Substitutions in a minibinder directed at a Paramecium protein-disulfide reductase

The target, a Paramecium protein-disulfide reductase or one domain of it, had the sequence: MDNNFFGDTFVNKNGPCKIKLSDMKVIVLYFCASWCPPCVNFTPTLVEFYNDVNLETKQLEIIWVSQEESESQFKKYLEEMPWPAIPHNDKRIQQLVDKYEIKGIPTVTVLRKNGDVAKKNGKQDILKEGEGAYNLWEQLVNSE

The starting minibinder, 63 residues long, had the sequence: GEKRVVYQTENYIVELEYDEEEEEYLLSLYTKGKKHILFISEEGDIEEQAKEMLESYEEYLKQ

Predicted starting complex, target first:
Amino acid sequence: MDNNFFGDTFVNKNGPCKIKLSDMKVIVLYFCASWCPPCVNFTPTLVEFYNDVNLETKQLEIIWVSQEESESQFKKYLEEMPWPAIPHNDKRIQQLVDKYEIKGIPTVTVLRKNGDVAKKNGKQDILKEGEGAYNLWEQLVNSE
Amino acid sequence: GEKRVVYQTENYIVELEYDEEEEEYLLSLYTKGKKHILFISEEGDIEEQAKEMLESYEEYLKQ
């Protein structure tokens, strides 16, 4: 996937950042917000999954598509995330929600290299299979 | 899916819908007649989840 597929403006907990999607085997959008109890309960599990899958080599990228109501709440929750986010109030947030037809949160959308959906919501894959969810997703995105 | 109100206060309405395509329950929070927020519900007591969702959202707005 081209590094600029989602644009060129991103932030992480350390400030503005660049993302490198062309080297990633699997790319995921994470739709969530800190006001959502299911999201608060799930995010630590996703952090562990992300760190485990990327332990030896970075092969999975997650981009947080935030549903926070304010900049300060966005920045606060971003501190708990090891992945980049689309900045708060960026028009890409609603564009991605509409494009991928996101109906609820938390949602873990797994993407093919061309931006098509490989898995609409991979949350249950992680809860059921742990790290095995990554192997499932890698097969899905390569099978075209 | 068919939508129904499962919890309501003076300022908020929580609706439940079953998403046939995703095979999941969705809780929608409405504020002053506008649909703003959707949650994917988990197994368990739906009314309790709706109350928890609304309480969490109200606390969040006080920040």
């Amino acid at each position: 996937m081209d590094n600029n597929f989602f644009g060129d403006t991103f932030v992480n907990k350390n400030g503005p950042c660049k993302i490198k999607l062309s080297d990633m085997k699997v790319i995921v959008l994470y739709f969530c917000a800190s006001w959502c109890p299911p999201c608060v309960n799930f995010t630590p599990t996703l952090v562990e999954f992300y760190n485990d899958v990327n332990l030896e080599t970075k092969q999975l990228e997650i981009i947080w598509v935030s549903q926070e109501e304010s900049e300060s709440q966005f920045k606060k929750y971003l501190e708990e995330m090891p992945w980049p986010a689309i900045p708060h109030n960026d028009k890409r947030i609603q564009q991605l929600v509409d494009k991928y037809e996101i109906k609820g949160i938390p949602t873990v959308t797994v993407l093919r290299k061309n931006g098509d959906v490989a898995k609409k919501n991979g949350k249950q894959d992680i809860l059921k299979e742990g790290e095995g969810a990554y192997n499932l997703w890698e097969q899905l995105v390569n099978s075209e | 899916g068919e939508k129904r109100v499962v919890y309501q206060t003076e300022n908020y309405i929580v609706e439940l819908e079953y998403d046939e395509e995703e095979e999941e329950y969705l809780l929608s929070l409405y504020t002053k007649g506008k649909k703003h927020i959707l949650f994917i519900s988990e197994e368990g007591d739906i009314e309790e989840q709706a109350k928890e969702m609304l309480e969490s959202y109200e606390e969040y707005l006080k920040q």

The site comprised the target's Trp35, Cys36, Pro37 and Pro38, the nearby Glu68, Glu69 and Gln73, a loop from Lys103 to Ile105, and Lys120 and Lys123. The binder faced it with its fourth strand, its helix and several acidic side chains. All structures and statements about binding came from computed predictions of the interface, not from measurement. Each design was made from, and compared with, the best so far, termed the reference.

Tyrosine in place of Leu26, in the binder's third strand, left predicted affinity unchanged. Leucine had grazed the target's Lys103, whereas the ring lay against Lys103 and Gly104. The binder also shifted, gaining some contacts but losing the hydrogen bond from its Tyr60 to the target's Gln73.

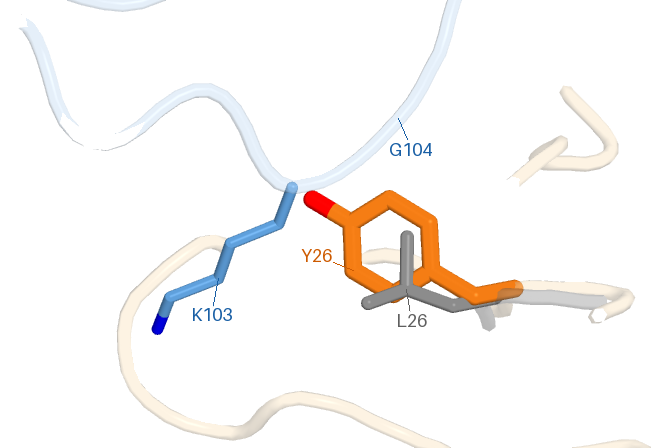
Tyrosine in place of Leu26 beside target Lys103 and Gly104, with the old side chain gray, the new one orange and target residues blue. Here and below, any dashes link polar atoms that lie close in one sampled model; the text follows the consensus of the predictions, so the two can differ.

Leucine in place of Glu42, in a binder loop, also made no appreciable difference to predicted affinity. Contact with the target's Pro38 and a salt bridge to Lys123 disappeared, so neither seemed essential at this position.

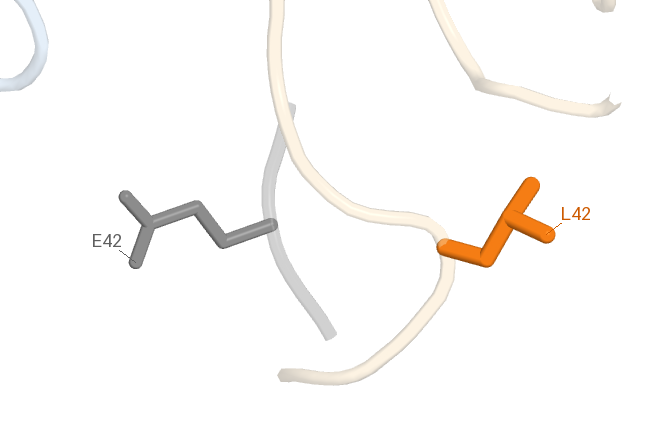
Leucine in place of Glu42, with no target residue near enough to draw.

With arginine in place of Phe39 and valine in place of Leu54, predicted affinity rose, and this design became the reference. Phenylalanine, on the fourth strand, had rested on the target's Trp35 and Cys36. Arginine lay along Gly104 and Ile105 instead, pairing backbones with Ile105 and hydrogen bonding to Thr107, which suggested a repositioned strand. Helix position 54 stayed clear of the target, but the two effects were not separated.

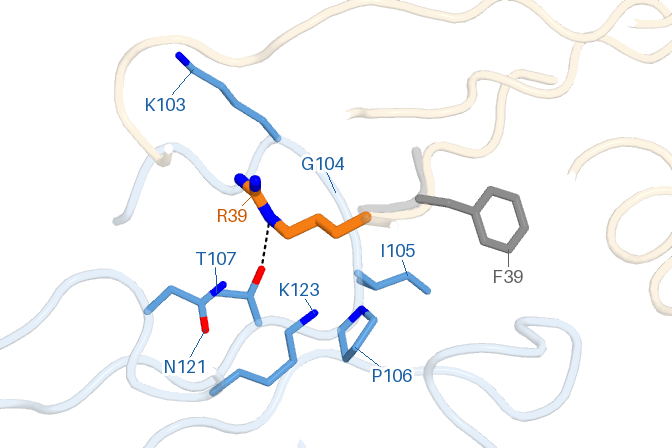
Arginine in place of Phe39, with target Gly104, Ile105 and Thr107.

Glycine in place of Leu38 raised predicted affinity again and was carried forward. The leucine had touched the target's Trp35, Cys36 and Pro38, while glycine only brushed Trp35. Removing the side chain may have let the strand settle, since the binder's Arg39 now reached target Lys103 and its Ile40 reached Trp35. Binder Glu22 also gained a salt bridge to Lys120.

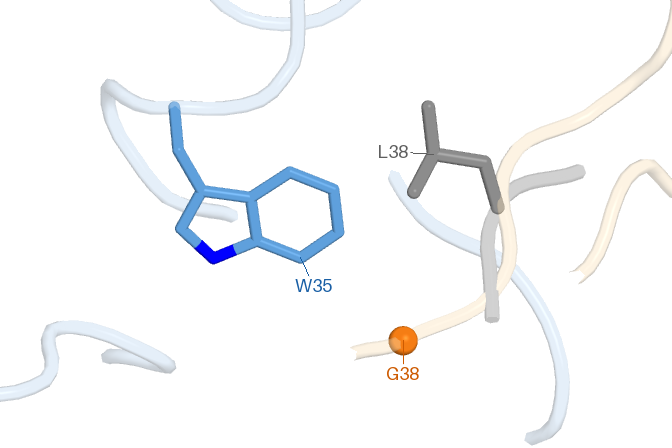
Glycine in place of Leu38, with target Trp35.

Restoring phenylalanine in place of Arg39 made the binder far less likely to bind, by the model. The ring contacted the target's Ile102, Lys103 and Gly104, but the backbone hydrogen bond to Ile105 was lost. Nonpolar contact apparently could not replace that pairing, and arginine was retained.

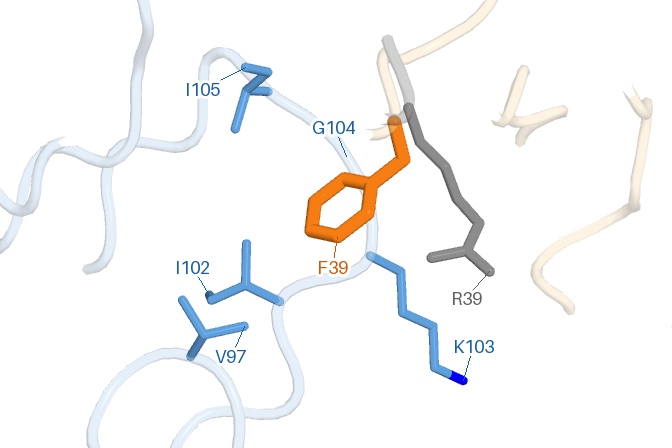
Phenylalanine in place of Arg39, with target Ile102, Lys103, Gly104 and Ile105.

Tryptophan in place of Ser41 increased predicted affinity, giving a new reference. Serine had offered only a backbone hydrogen bond to the target's Ile105. Tryptophan kept it, covered Lys103 through Ile105, and added hydrogen bonds to Thr107 and the Gly104 backbone, while binder Arg39 gained one to the Lys103 backbone. A broad ring with its own hydrogen bond donor probably suited this partly polar surface.

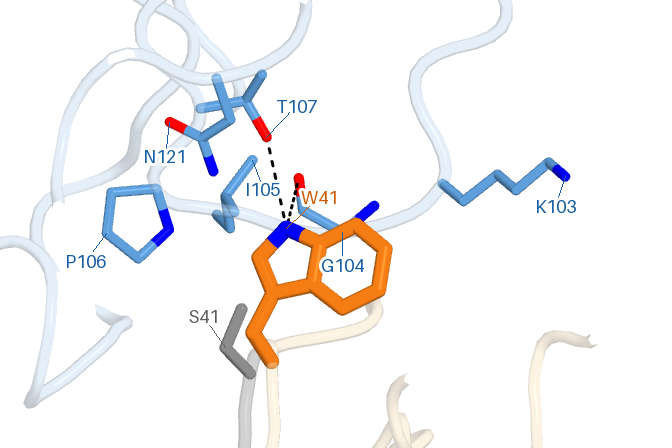
Tryptophan in place of Ser41, with target Lys103 to Thr107.

Proline in place of Glu43, together with tryptophan in place of Tyr60, lowered predicted affinity sharply. The loop glutamate's salt bridge to target Lys123 vanished. On the helix, tryptophan kept much of tyrosine's contact with the target's Ser34, Trp35, Glu68, Glu69 and Gln73, but lost the hydrogen bond to the Glu69 backbone. Either substitution could have been responsible.

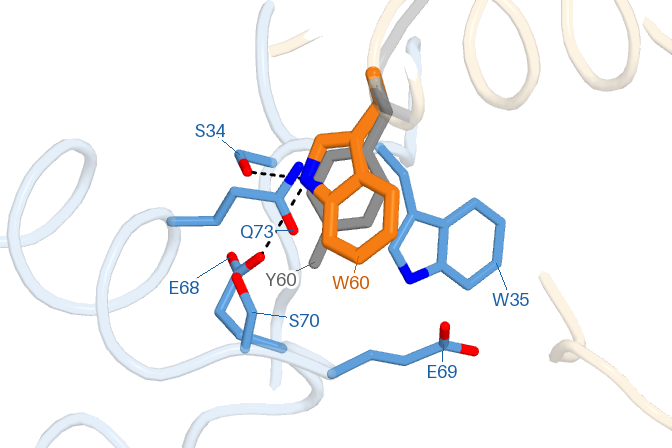
Tryptophan in place of Tyr60, with target Ser34, Trp35, Glu68, Glu69 and Gln73.

Arginine in place of Ile37, on the fourth strand, reduced predicted affinity. Isoleucine had only skimmed the target's Trp35 and Glu69, whereas arginine lay against the former and formed a salt bridge with the latter. These contacts did not explain the fall.

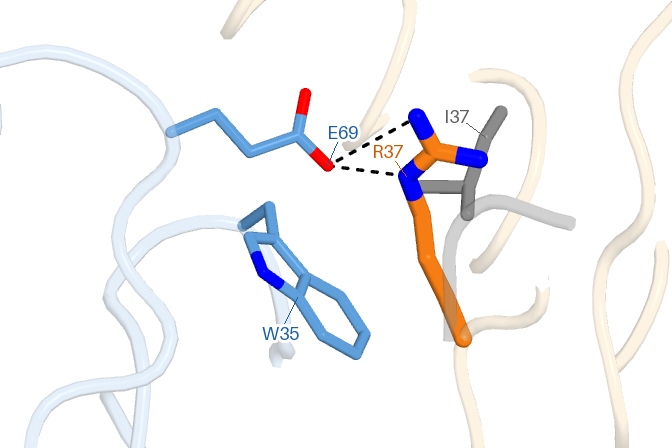
Arginine in place of Ile37, with target Trp35 and Glu69.

A design with asparagine in place of both Asp19 and Tyr60 was much less likely to bind, by the model. Neutralizing position 19, in the second strand, removed its salt bridge to target Lys103, and that from binder Glu21 went too. Asn60 hydrogen bonded to the target's Ser34 and Gln73 but no longer reached Glu68 or Glu69. Both losses may have contributed.

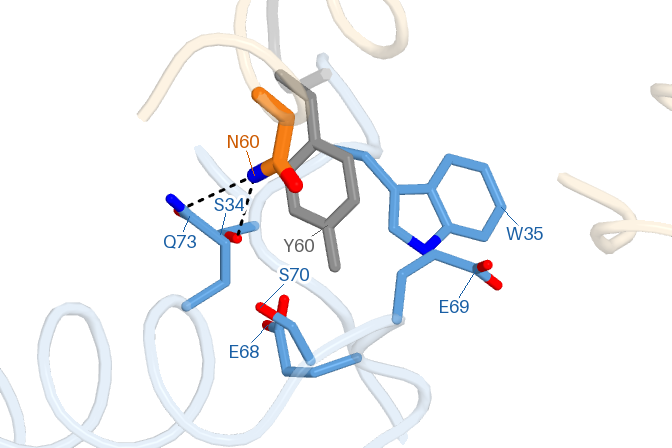
Asparagine in place of Tyr60, with target Ser34, Trp35, Glu68, Glu69 and Gln73.

With leucine in place of both Glu52 and Tyr57 in the helix, predicted affinity fell steeply. Position 52 still touched the target's Pro37. Leu57 kept contact with Trp35 but, being shorter and lacking a hydroxyl, lost Glu69, and binder Ser56 lost its hydrogen bond to the Trp35 backbone. A new salt bridge from binder Lys35 to Glu69 evidently did not compensate. The tyrosine seemed the likelier cause, though it was not tested alone.

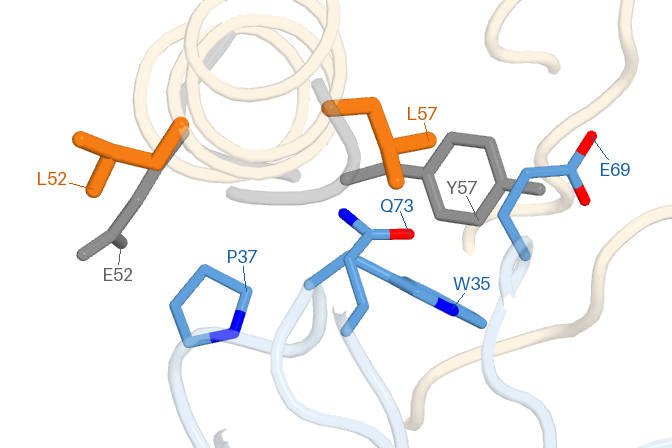
Leucine in place of Tyr57 and Glu52, with target Trp35, Pro37, Glu69 and Gln73.

Valine in place of Glu42 and phenylalanine in place of Met53 together raised predicted affinity, and the reference took both. Position 42 was by now away from the target with either residue. At helix position 53, both side chains lay against target Trp35, which binder Ile40 ceased to touch. An aromatic partner may have fitted the tryptophan better, but the gain belonged to the pair.

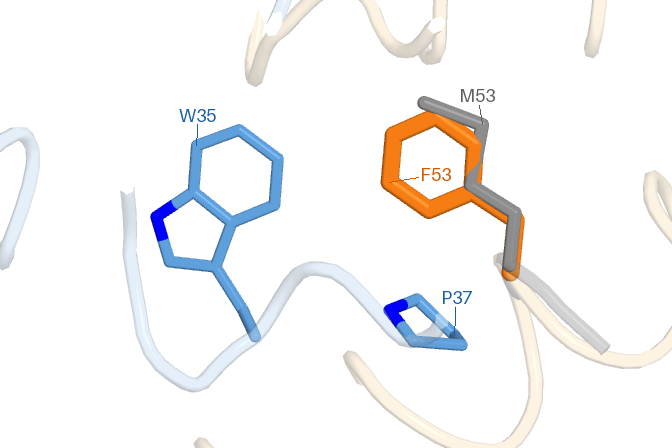
Phenylalanine in place of Met53, with target Trp35 and Pro37.

Glycine in place of Lys34 left predicted affinity where it was, consistent with a binder loop position that made no lasting contact before or after.

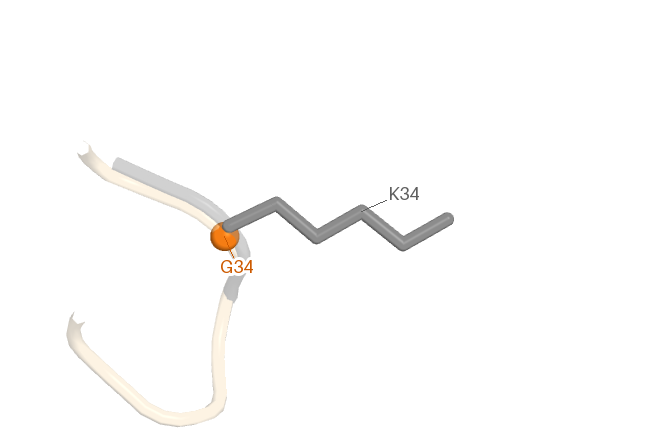
Glycine in place of Lys34, with no target residue within drawing range.

Arginine in place of Ile37, tried on the newer reference, left the binder about as likely to bind, by the model. The salt bridge to target Glu69 formed again, and binder Ile40 regained Trp35. The substitution's effect thus seemed to depend on its surroundings, and isoleucine stayed.

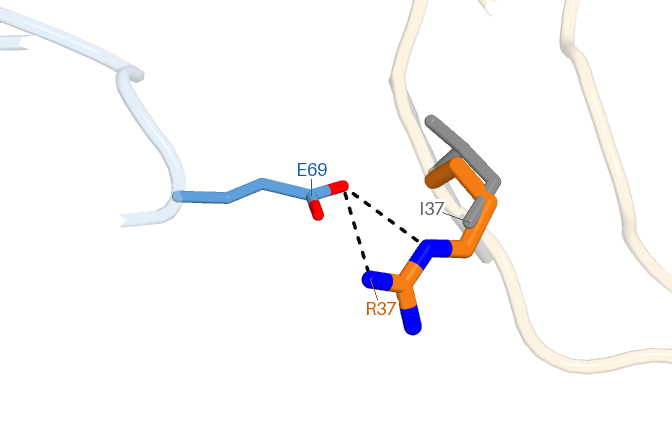
Arginine in place of Ile37, with target Glu69.

Proline in place of Glu21, combined with serine in place of Tyr60, caused a large fall in predicted affinity. The binder loop lost its salt bridges to the target's Lys103 and Lys120. Serine retained only the hydrogen bond from its backbone to Gln73, giving up all that the tyrosine side chain had reached. Again, two separate patches were disturbed at once.

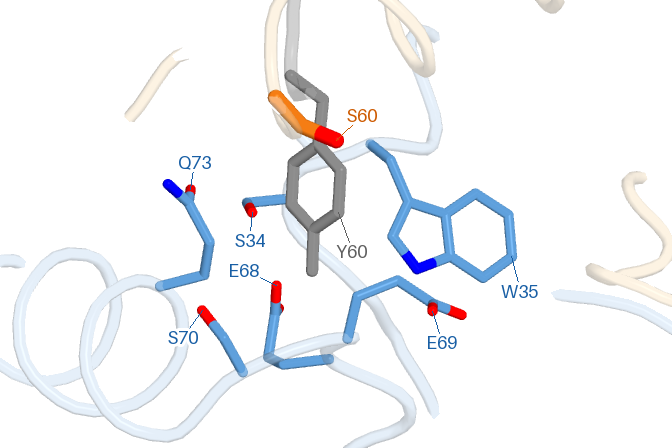
Serine in place of Tyr60, with target Ser34, Trp35, Glu68, Glu69 and Gln73.

Serine in place of Gly38 lowered predicted affinity. It made firmer contact with target Trp35, while binder Tyr60 lost touch with Ser34. As leucine had also fared worse than glycine, even a small side chain probably crowded this position.

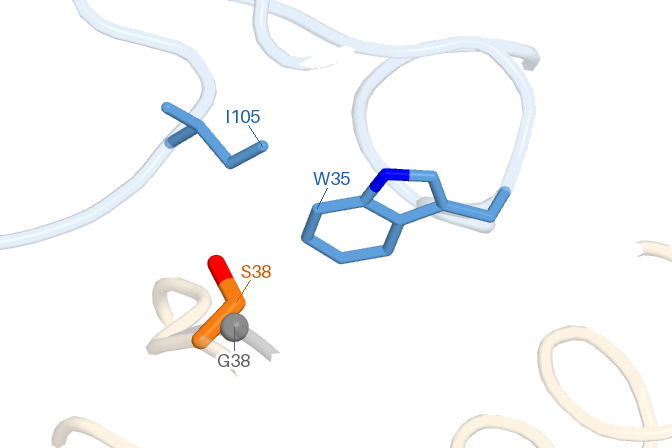
Serine in place of Gly38, with target Trp35 and Ile105.

Predicted affinity held steady with arginine in place of Ile37 and isoleucine in place of Glu52. Arginine once more paired with the target's Glu69 to no evident benefit, and isoleucine took over the contact with Pro37.

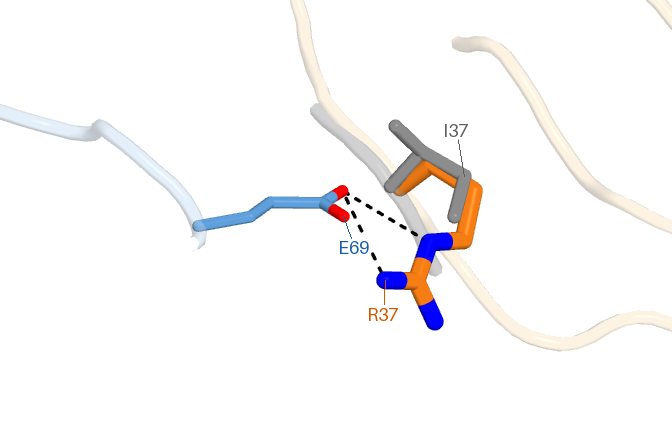
Arginine in place of Ile37, with target Glu69.

Isoleucine in place of Glu52, on its own, likewise left predicted affinity unchanged. Both residues rested against target Pro37, which apparently needed no particular charge opposite it.

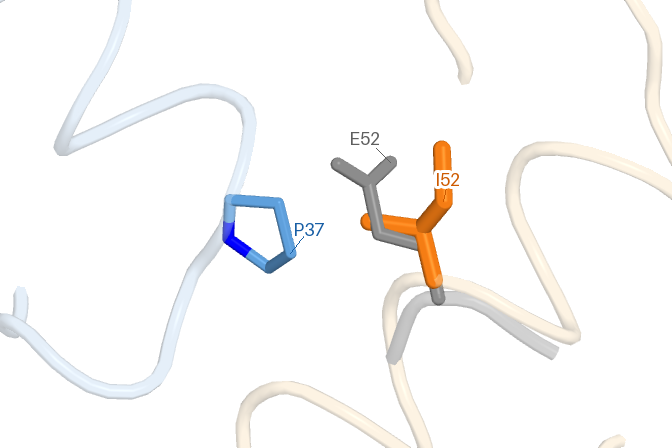
Isoleucine in place of Glu52, with target Pro37.

Lysine in place of Glu48 and alanine in place of Ser56, both in the helix, had little effect on predicted affinity. Position 48 remained off the interface. Alanine still touched target Pro37, although binder Glu52 no longer did, and serine's hydrogen bond to the Trp35 backbone appeared dispensable.

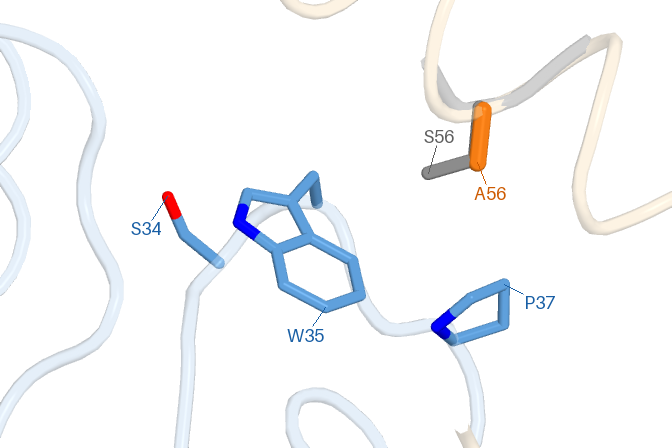
Alanine in place of Ser56, with target Ser34, Trp35 and Pro37.

With isoleucine in place of Glu2 and lysine in place of Glu59, predicted affinity was essentially the same. Neither the loop position nor the helix position engaged the target, before or after.

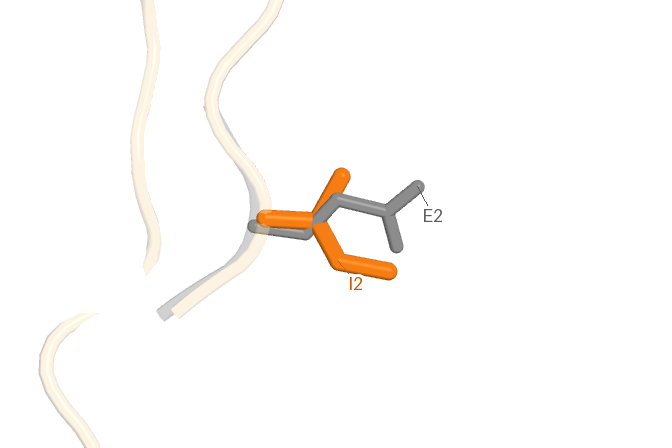
Isoleucine in place of Glu2, with no target residue close enough to show.

The best design overall carried Gly38, Arg39, Trp41, Val42, Phe53 and Val54. It had a confidently modelled interface and far higher predicted affinity than the starting binder, and its sequence was: GEKRVVYQTENYIVELEYDEEEEEYLLSLYTKGKKHIGRIWVEGDIEEQAKEFVESYEEYLKQ

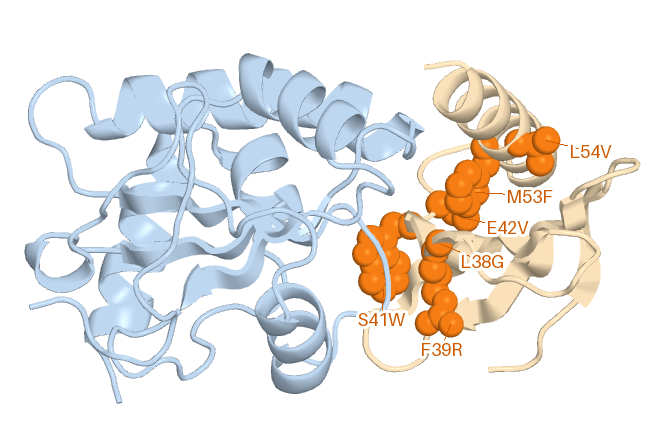
The final complex, with the target pale blue, the binder pale orange and side chains that differ from the start as orange spheres.

The predictions favored a binder strand paired with the backbone of target Ile105, with glycine at 38 to leave room, arginine rather than phenylalanine at 39, and tryptophan at 41 to cover the loop and reach Thr107. They also favored aromatic helix residues around target Trp35: phenylalanine at 53, and tyrosines at 57 and 60 that could hydrogen bond to the patch formed by Glu68, Glu69 and Gln73. Acidic residues at binder positions 19, 21 and 43 complemented the target's Lys103, Lys120 and Lys123. Support for these helix and acidic residues came only from paired substitutions, whereas positions 38, 39 and 41 were each tested alone.

Binder positions 42, 52 and 56 appeared tolerant. The changes to avoid, by the model, were adding a side chain at 38, breaking the strand pairing, and replacing the helix tyrosines or the lysine-facing acids. An extra salt bridge from position 37 never raised predicted affinity.